# Designing a minibinder for an EthD domain-containing protein

Target, an EthD domain-containing protein from leotiomyceta: MPSQRVVVQVIYPTSSTSKFSMDYYLNHHIPLVKSRWGHQGLQSWTVTAGVKDTGYDVQATMVWKDMEAFTNAKDVDEVRADIKNFTDVTPYRWVGLLVDQEELGDSAN

Starting design, a 78-residue minibinder: EDLYEKFFRQVLKELEDFKAEQVLEWMDDGKIYIIAFFKDGSSIPFVVPIKDLKNLDKLIEKFKKKVKKLQEKLKKKN

Folding the sequences together gives this model.
């Protein structure tokens, strides 16, 4: 069966009651995610700060080797329990198939 | 135990079998919202109270029935 990579986008909407802690997120949460999921099929991630007045603070985009790896990943409770340390909102998630991907900048040099 | 994550992961497994292209998921006002989008432009909305997670097997079965009904409807339109 061909492997189909999946994209998981985690969107943290702006909270009226608390501020997203980018320092904690980048320096503690992301290292935790890498240590727990990096050997379980998580292949890459991108962290995007929300443009002013768009309604979200941060979007994290993960690429997983396939849907089974994402849905069967272990240590999910530990990773999710860490969310309270950088935000008080429950994130939105988009999950979809990685149909195409290309990076032009570095290869053009 | 994270019953919400168990539910979401099972939802994704069911939707993969039906070739869903995208899934949007969030929680608001004590409810779980899941919308699956399919290649033909159709979608399946599934909205349930978070408290229904206390009977996870029943909730999963309700979701399976809704997806199956949509699949049967799409086959009839071909």
């Amino acid at each position: 069966m061909p492997s189909q990579r999946v994209v998981v986008q985690v969107i943290y909407p702006t909270s009226s009651t608390s501020k997203f802690s980018m320092d904690y997120y980048l320096n503690h949460h992301i290292p935790l995610v890498k240590s727990r999921w990096g050997h379980q099929g998580l292949q890459s991630w991108t962290v995007t700060a929300g443009v002013k007045d768009t309604g979200y603070d941060v979007q994290a985009t993960m690429v997983w080797k396939d849907m089974e790896a994402f849905t069967n990943a272990k240590d999910v409770d530990e990773v999710r329990a860490d969310i309270k340390n950088f935000t008080d909102v429950t994130p939105y998630r988009w999950v979809g198939l990685l149909v195409d991907q290309e990076e032009l900048g570095d290869s053009a040099n | 135990e994270d019953l919400y994550e168990k539910f979401f992961r099972q939802v994704l497994k069911e939707l993969e079998d039906f070739k869903a292209e995208q899934v949007l998921e969030w929680m608001d006002d004590g409810k779980i919202y899941i919308i699956a989008f399919f290649k033909d432009g159709s979608s399946i909305p599934f909205v349930v109270p978070i408290k229904d997670l206390k009977n996870l097997d029943k909730l999963i079965e309700k979701f399976k029935k809704k997806v199956k009904k949509l699949q049967e409807k799409l086959k009839k339109k071909n």

The site has a helical part, including target M67, F70, T71, V76, D77 and R80, and a strand running from Y92 to L97. The binder lays helix 1 across both and pairs strand 1 with the target strand. Structures and effects on binding alike come from computer modelling, not measurement. Each trial mutates the incumbent, the best design so far.

## The paired strands and the face of helix 1

Trial 1, E21→L in binder strand 1, is predicted to impair binding. The glutamate only grazes target V95, G96 and L97, yet with leucine the model cannot place the binder reliably. Such slight contacts do not explain the loss, though the position may prefer a polar side chain.

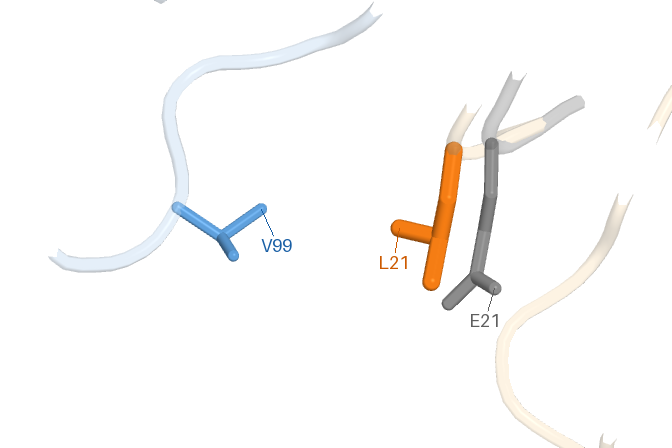
E21→L near target V99, with the old side chain in gray, the new one in orange and target residues in blue. In every panel, a dashed line is a polar contact in that particular model; the text counts only contacts that most of the models share.

With F8→E in helix 1, trial 2 is expected to be a weaker binder. The phenylalanine rests against target R93 and V95, and the mutant's pose is uncertain. Glutamate could in principle pair with the arginine, but it is probably a poor substitute for a ring covering nonpolar surface.

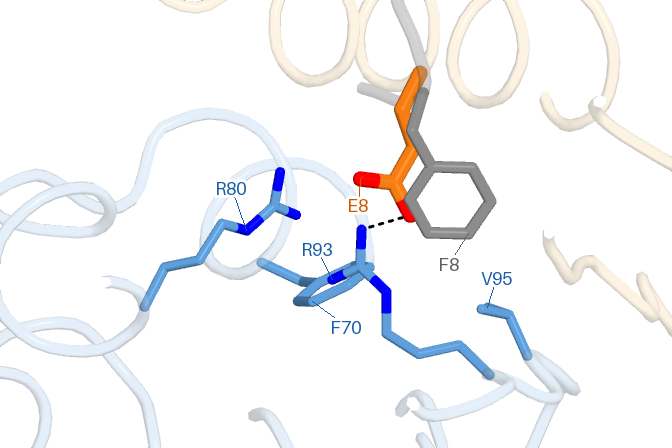
F8→E among target F70, R80, R93 and V95.

In trial 3, V23→N, predicted binding is weaker. This strand 1 valine shares a backbone hydrogen bond with target V95, and the variant has no dependable pose. Asparagine has the same backbone atoms but favors strand geometry much less, which may loosen the pairing.

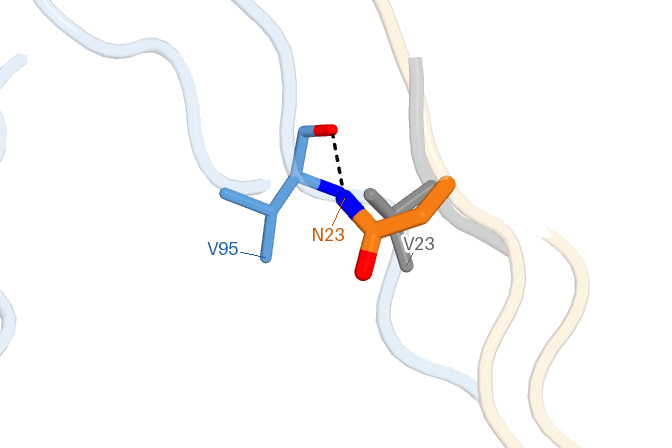
V23→N opposite target V95.

Trial 4, E21→K, leaves predicted binding about the same. The lysine's backbone hydrogen-bonds to target L97, and binder E25 gains packing against R93, but neither brings a clear benefit. The sign of the charge at position 21 seems to matter little, and the starting design remains the incumbent.

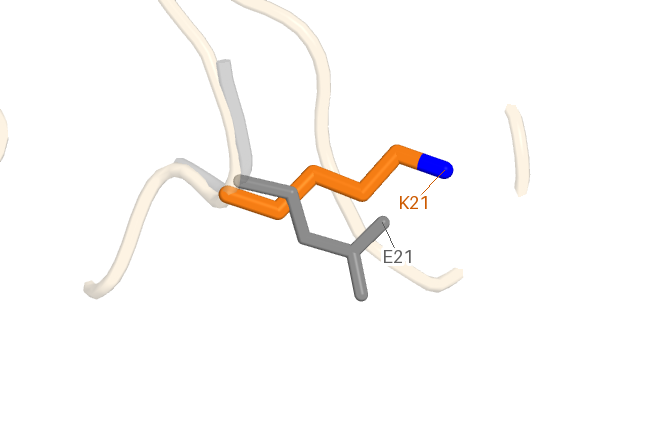
E21→K, with no target residue close enough to be drawn.

The modelled interaction gets weaker in trial 5, E5→A + V23→E. In helix 1, E5 packs against target V76 and R80 and forms salt bridges with R80 and R93, while V23 pairs with V95. Alanine cannot make those bridges, and glutamate suits a strand less than valine does. The pose becomes uncertain, and the loss cannot be assigned to either mutation alone.

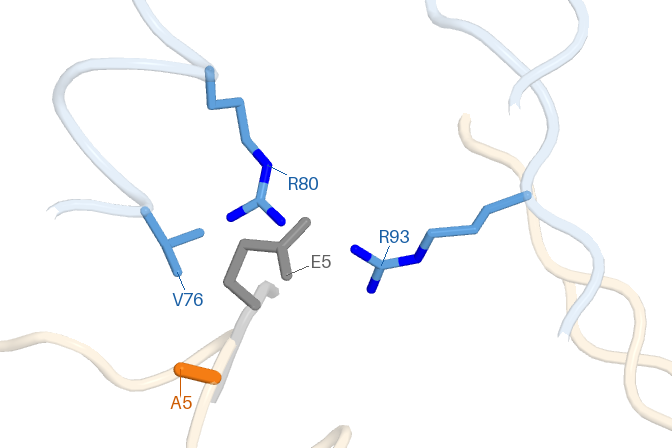
E5→A beside target V76, R80 and R93.

## Strand 1 along W94 and Y92

Trial 6, Q22→S, is predicted to improve binding and becomes the incumbent. Both glutamine and serine lie against target W94, so the contacts show no obvious reason for the gain. A smaller side chain may let strand 1 settle more easily beside the bulky tryptophan.

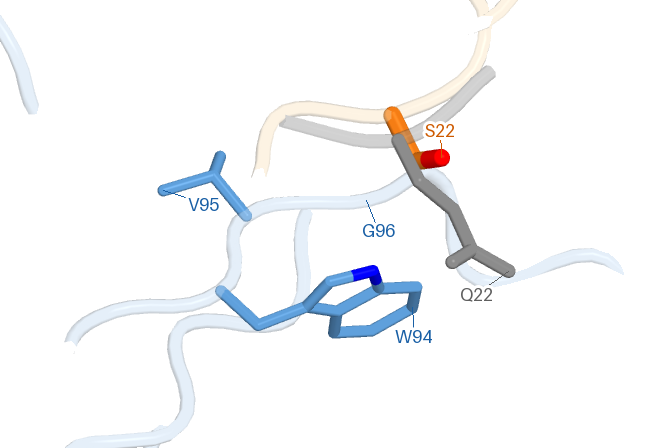
Q22→S beside target W94, V95 and G96.

For W26→I, trial 7, predicted binding is much weaker. Further along strand 1, the tryptophan packs against target Y92, and without it no convincing pose emerges. Isoleucine is hydrophobic and comfortable in strands, so what it lacks is probably the reach and broad face of the aromatic ring.

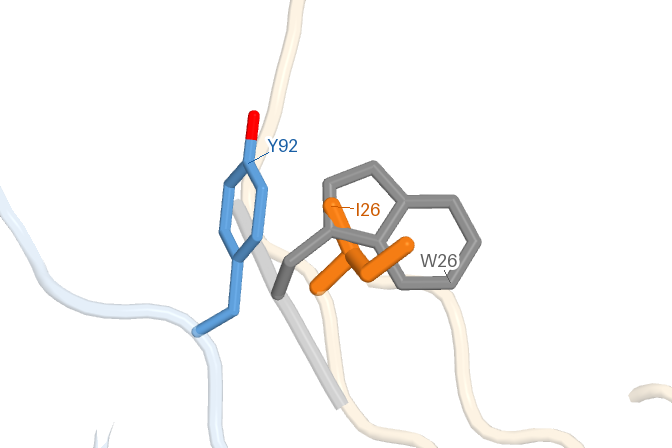
W26→I next to target Y92.

## The hydrophobic patch and the neighboring strand

Trial 8, L12→H, is expected to be a far weaker binder. From helix 1, the leucine reaches a largely hydrophobic patch formed by target M67, F70, T71 and V95. Histidine leaves the binder's placement in doubt, plausibly because its rigid, polar ring fits badly and finds few hydrogen-bond partners there.

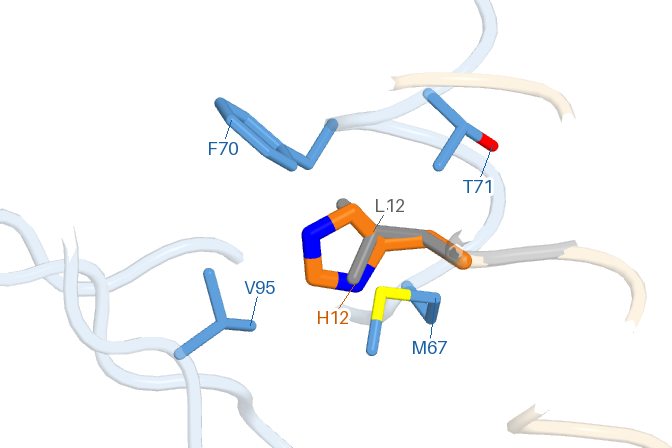
L12→H facing target M67, F70, T71 and V95.

E21→D, in trial 9, makes no real difference to predicted binding and is not kept. The shorter acid brushes target V95, G96 and L97 just as glutamate does. Position 21 thus accepts each charged residue tried but not leucine, as might be expected of a site exposed to water.

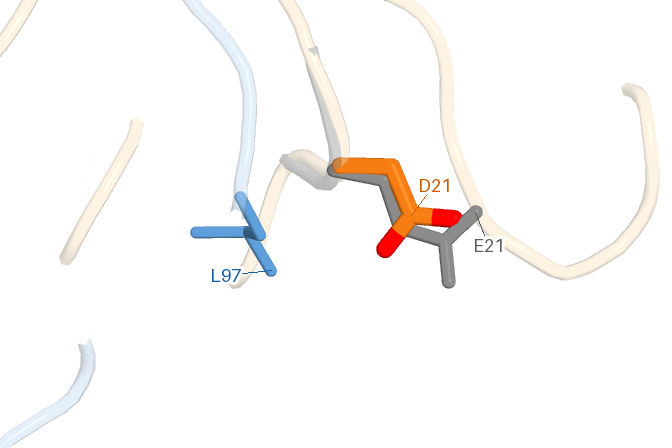
E21→D near target L97.

Trial 10 makes L12→F, and the modelled interaction gets weaker. Phenylalanine keeps the packing with target M67 and V95 but loses F70 and T71. It costs less than histidine, which suggests that the patch rewards nonpolar character but also needs the shape of leucine's branched side chain.

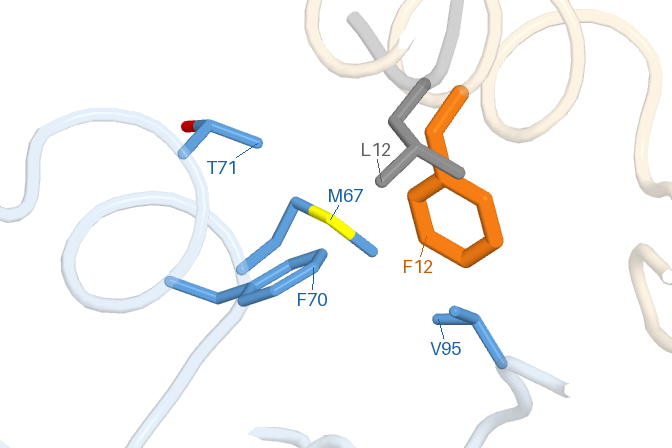
L12→F facing target M67, F70, T71 and V95.

S22→H is predicted to impair binding in trial 11. Histidine still touches target W94, but putting a ring beside the tryptophan brings no advantage. Serine outperforms both glutamine and histidine here, consistent with limited room at this point in the strand.

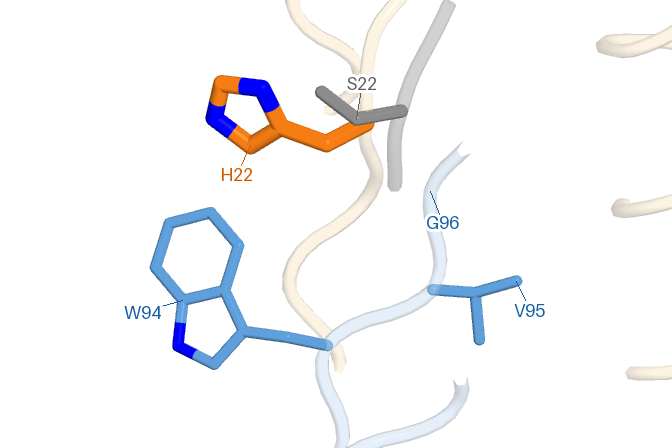
S22→H beside target W94, V95 and G96.

Predicted binding is weaker in trial 12, L24→Y. This strand 1 leucine also leans on target W94, and the tyrosine variant cannot be positioned with confidence. The longer, stiffer side chain may crowd a space that leucine fills well.

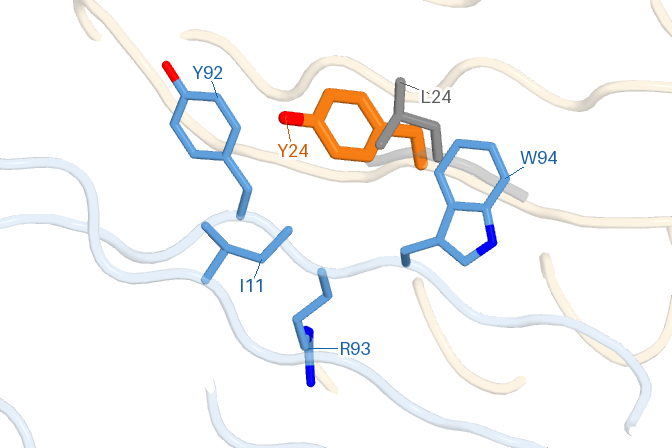
L24→Y among target I11, Y92, R93 and W94.

## The binder's N-terminus, facing D77, R80 and R93

With E5→N, trial 13, the modelled interaction gets much weaker. Asparagine is neutral and shorter than glutamate, so it cannot reproduce the salt bridges to target R80 and R93 and may fall short of V76. No reliable pose remains, suggesting that polarity alone is not enough here.

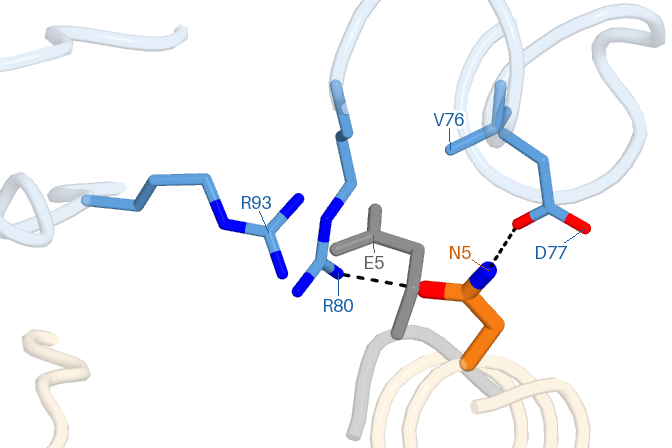
E5→N among target V76, D77, R80 and R93.

Trial 14, E1→M, is expected to be a stronger binder and takes over as the incumbent. In the N-terminal loop, the glutamate makes only glancing contact with target D77, another acid. Methionine packs against V76 and forms a backbone hydrogen bond to D77. The new contacts and the removal of a like charge may both contribute.

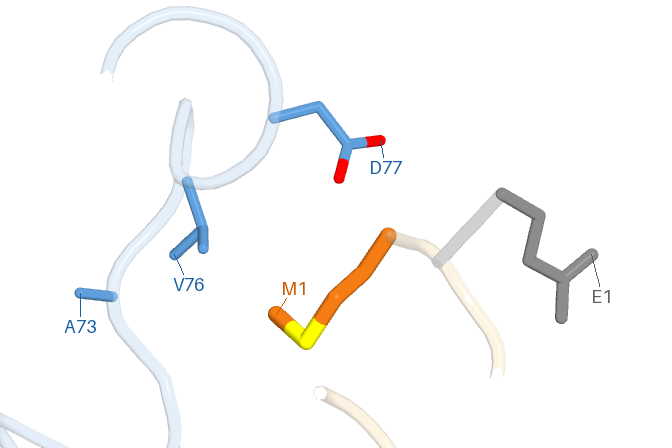
E1→M near target A73, V76 and D77.

E5→R, in trial 15, is predicted to impair binding severely. It puts a positive charge where glutamate bridges target R80 and R93, and the model finds no trustworthy arrangement. Repulsion is plausible, but neutral asparagine also fares very badly, so the missing acid is the likelier common cause.

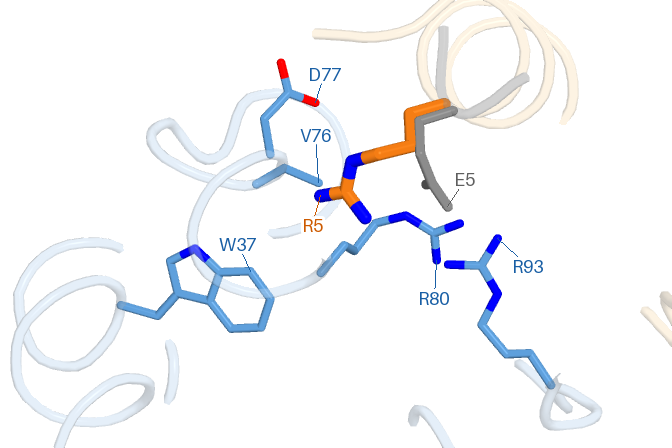
E5→R among target W37, V76, D77, R80 and R93.

In trial 16, Y4→E, predicted binding is stronger, and the mutation is carried forward. The tyrosine, early in helix 1, hardly reaches target R80 and R93, whereas glutamate forms salt bridges with both. These arginines evidently have room for another acid alongside binder E5. The contrast with F8→E suggests that an acid pays off where it can add salt bridges without displacing good packing.

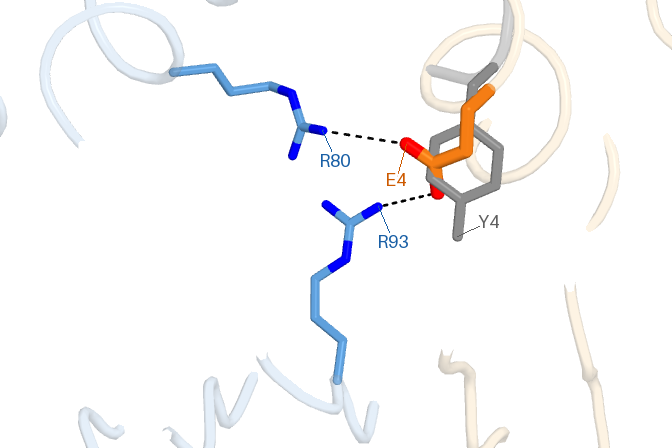
Y4→E facing target R80 and R93.

## Helix 3 and the far ends of helix 1 and strand 1

Trial 17, L70→H in binder helix 3, leaves the modelled interaction essentially unchanged. Neither residue makes lasting contact with the target, which fits the lack of effect. The incumbent keeps its leucine.

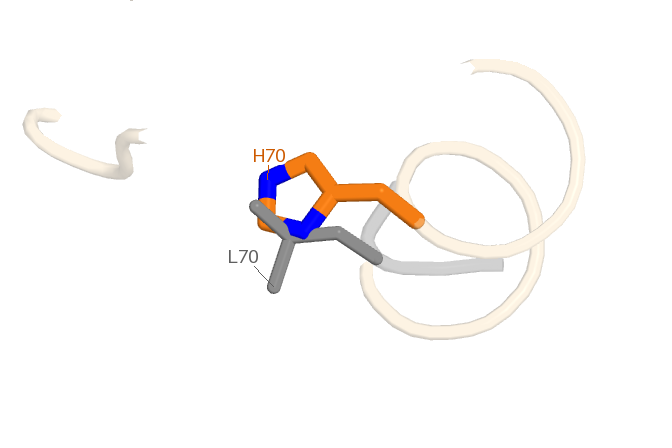
L70→H, with no target residue within drawing range.

With E16→S, trial 18 is expected to bind about as well as the incumbent, which stays in place. The helix 1 glutamate lies against target M67, and serine only skims it. That contact, at the rim of the hydrophobic patch, appears to contribute little.

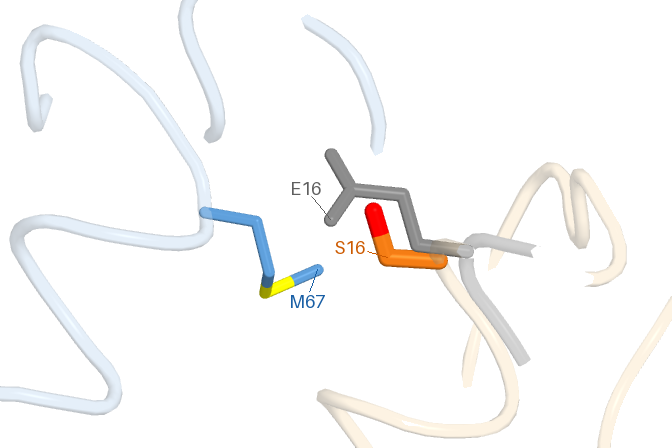
E16→S near target M67.

Trial 19, L15→S + D28→K, is predicted to improve binding and becomes the incumbent. Position 15 is in helix 1 and position 28 in strand 1, and neither touches the target steadily before or after, so contacts do not explain the gain. An indirect effect on the binder's own packing or charge is possible, and neither mutation can be credited separately.

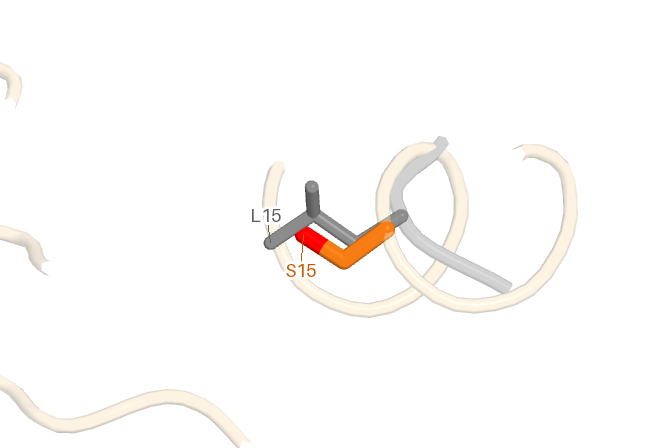
L15→S, with no target residue near enough to be shown.

## The resulting design

The best design overall is the one from trial 19: MDLEEKFFRQVLKESEDFKAESVLEWMKDGKIYIIAFFKDGSSIPFVVPIKDLKNLDKLIEKFKKKVKKLQEKLKKKN

It carries E1→M + Y4→E + L15→S + Q22→S + D28→K. Its predicted binding is far stronger than that of the starting design, and its interface is modelled with confidence. Binder E21 now makes the backbone hydrogen bond to target L97 seen with lysine, so that bond does not require a mutation at this position.

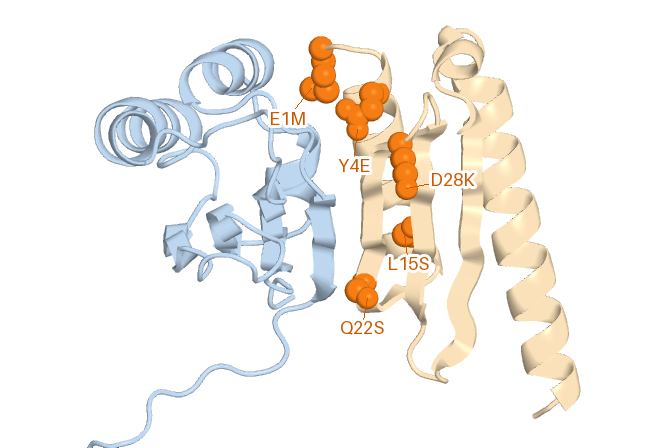
The whole final complex, with the target in pale blue, the binder in pale orange and the side chains that differ from the start as orange spheres.

## What the target wants from a binder

The predictions favor acids facing target R80 and R93. Binder E5 is central, E4 adds to it, and D2 and E25 make further salt bridges, to R80 and R93 respectively. Neutral or positive replacements at position 5 are best avoided. Beside target V76 and D77, methionine is preferred to glutamate at position 1.

On helix 1, the modelled interface relies on F8 against target R93 and V95, and on L12 in the patch of M67, F70, T71 and V95. An acid at position 8 or a ring at position 12 is disfavored.

Along strand 1, the predictions favor backbone pairing with target R93, V95 and L97, supported by a strand-forming valine at position 23. Target W94 is best matched by a small serine at 22 and leucine at 24, with larger residues at either position doing worse, while Y92 calls for the broad ring of W26. Binder positions 16 and 70 tolerate the changes tried, and position 21 accepts either charge but not leucine.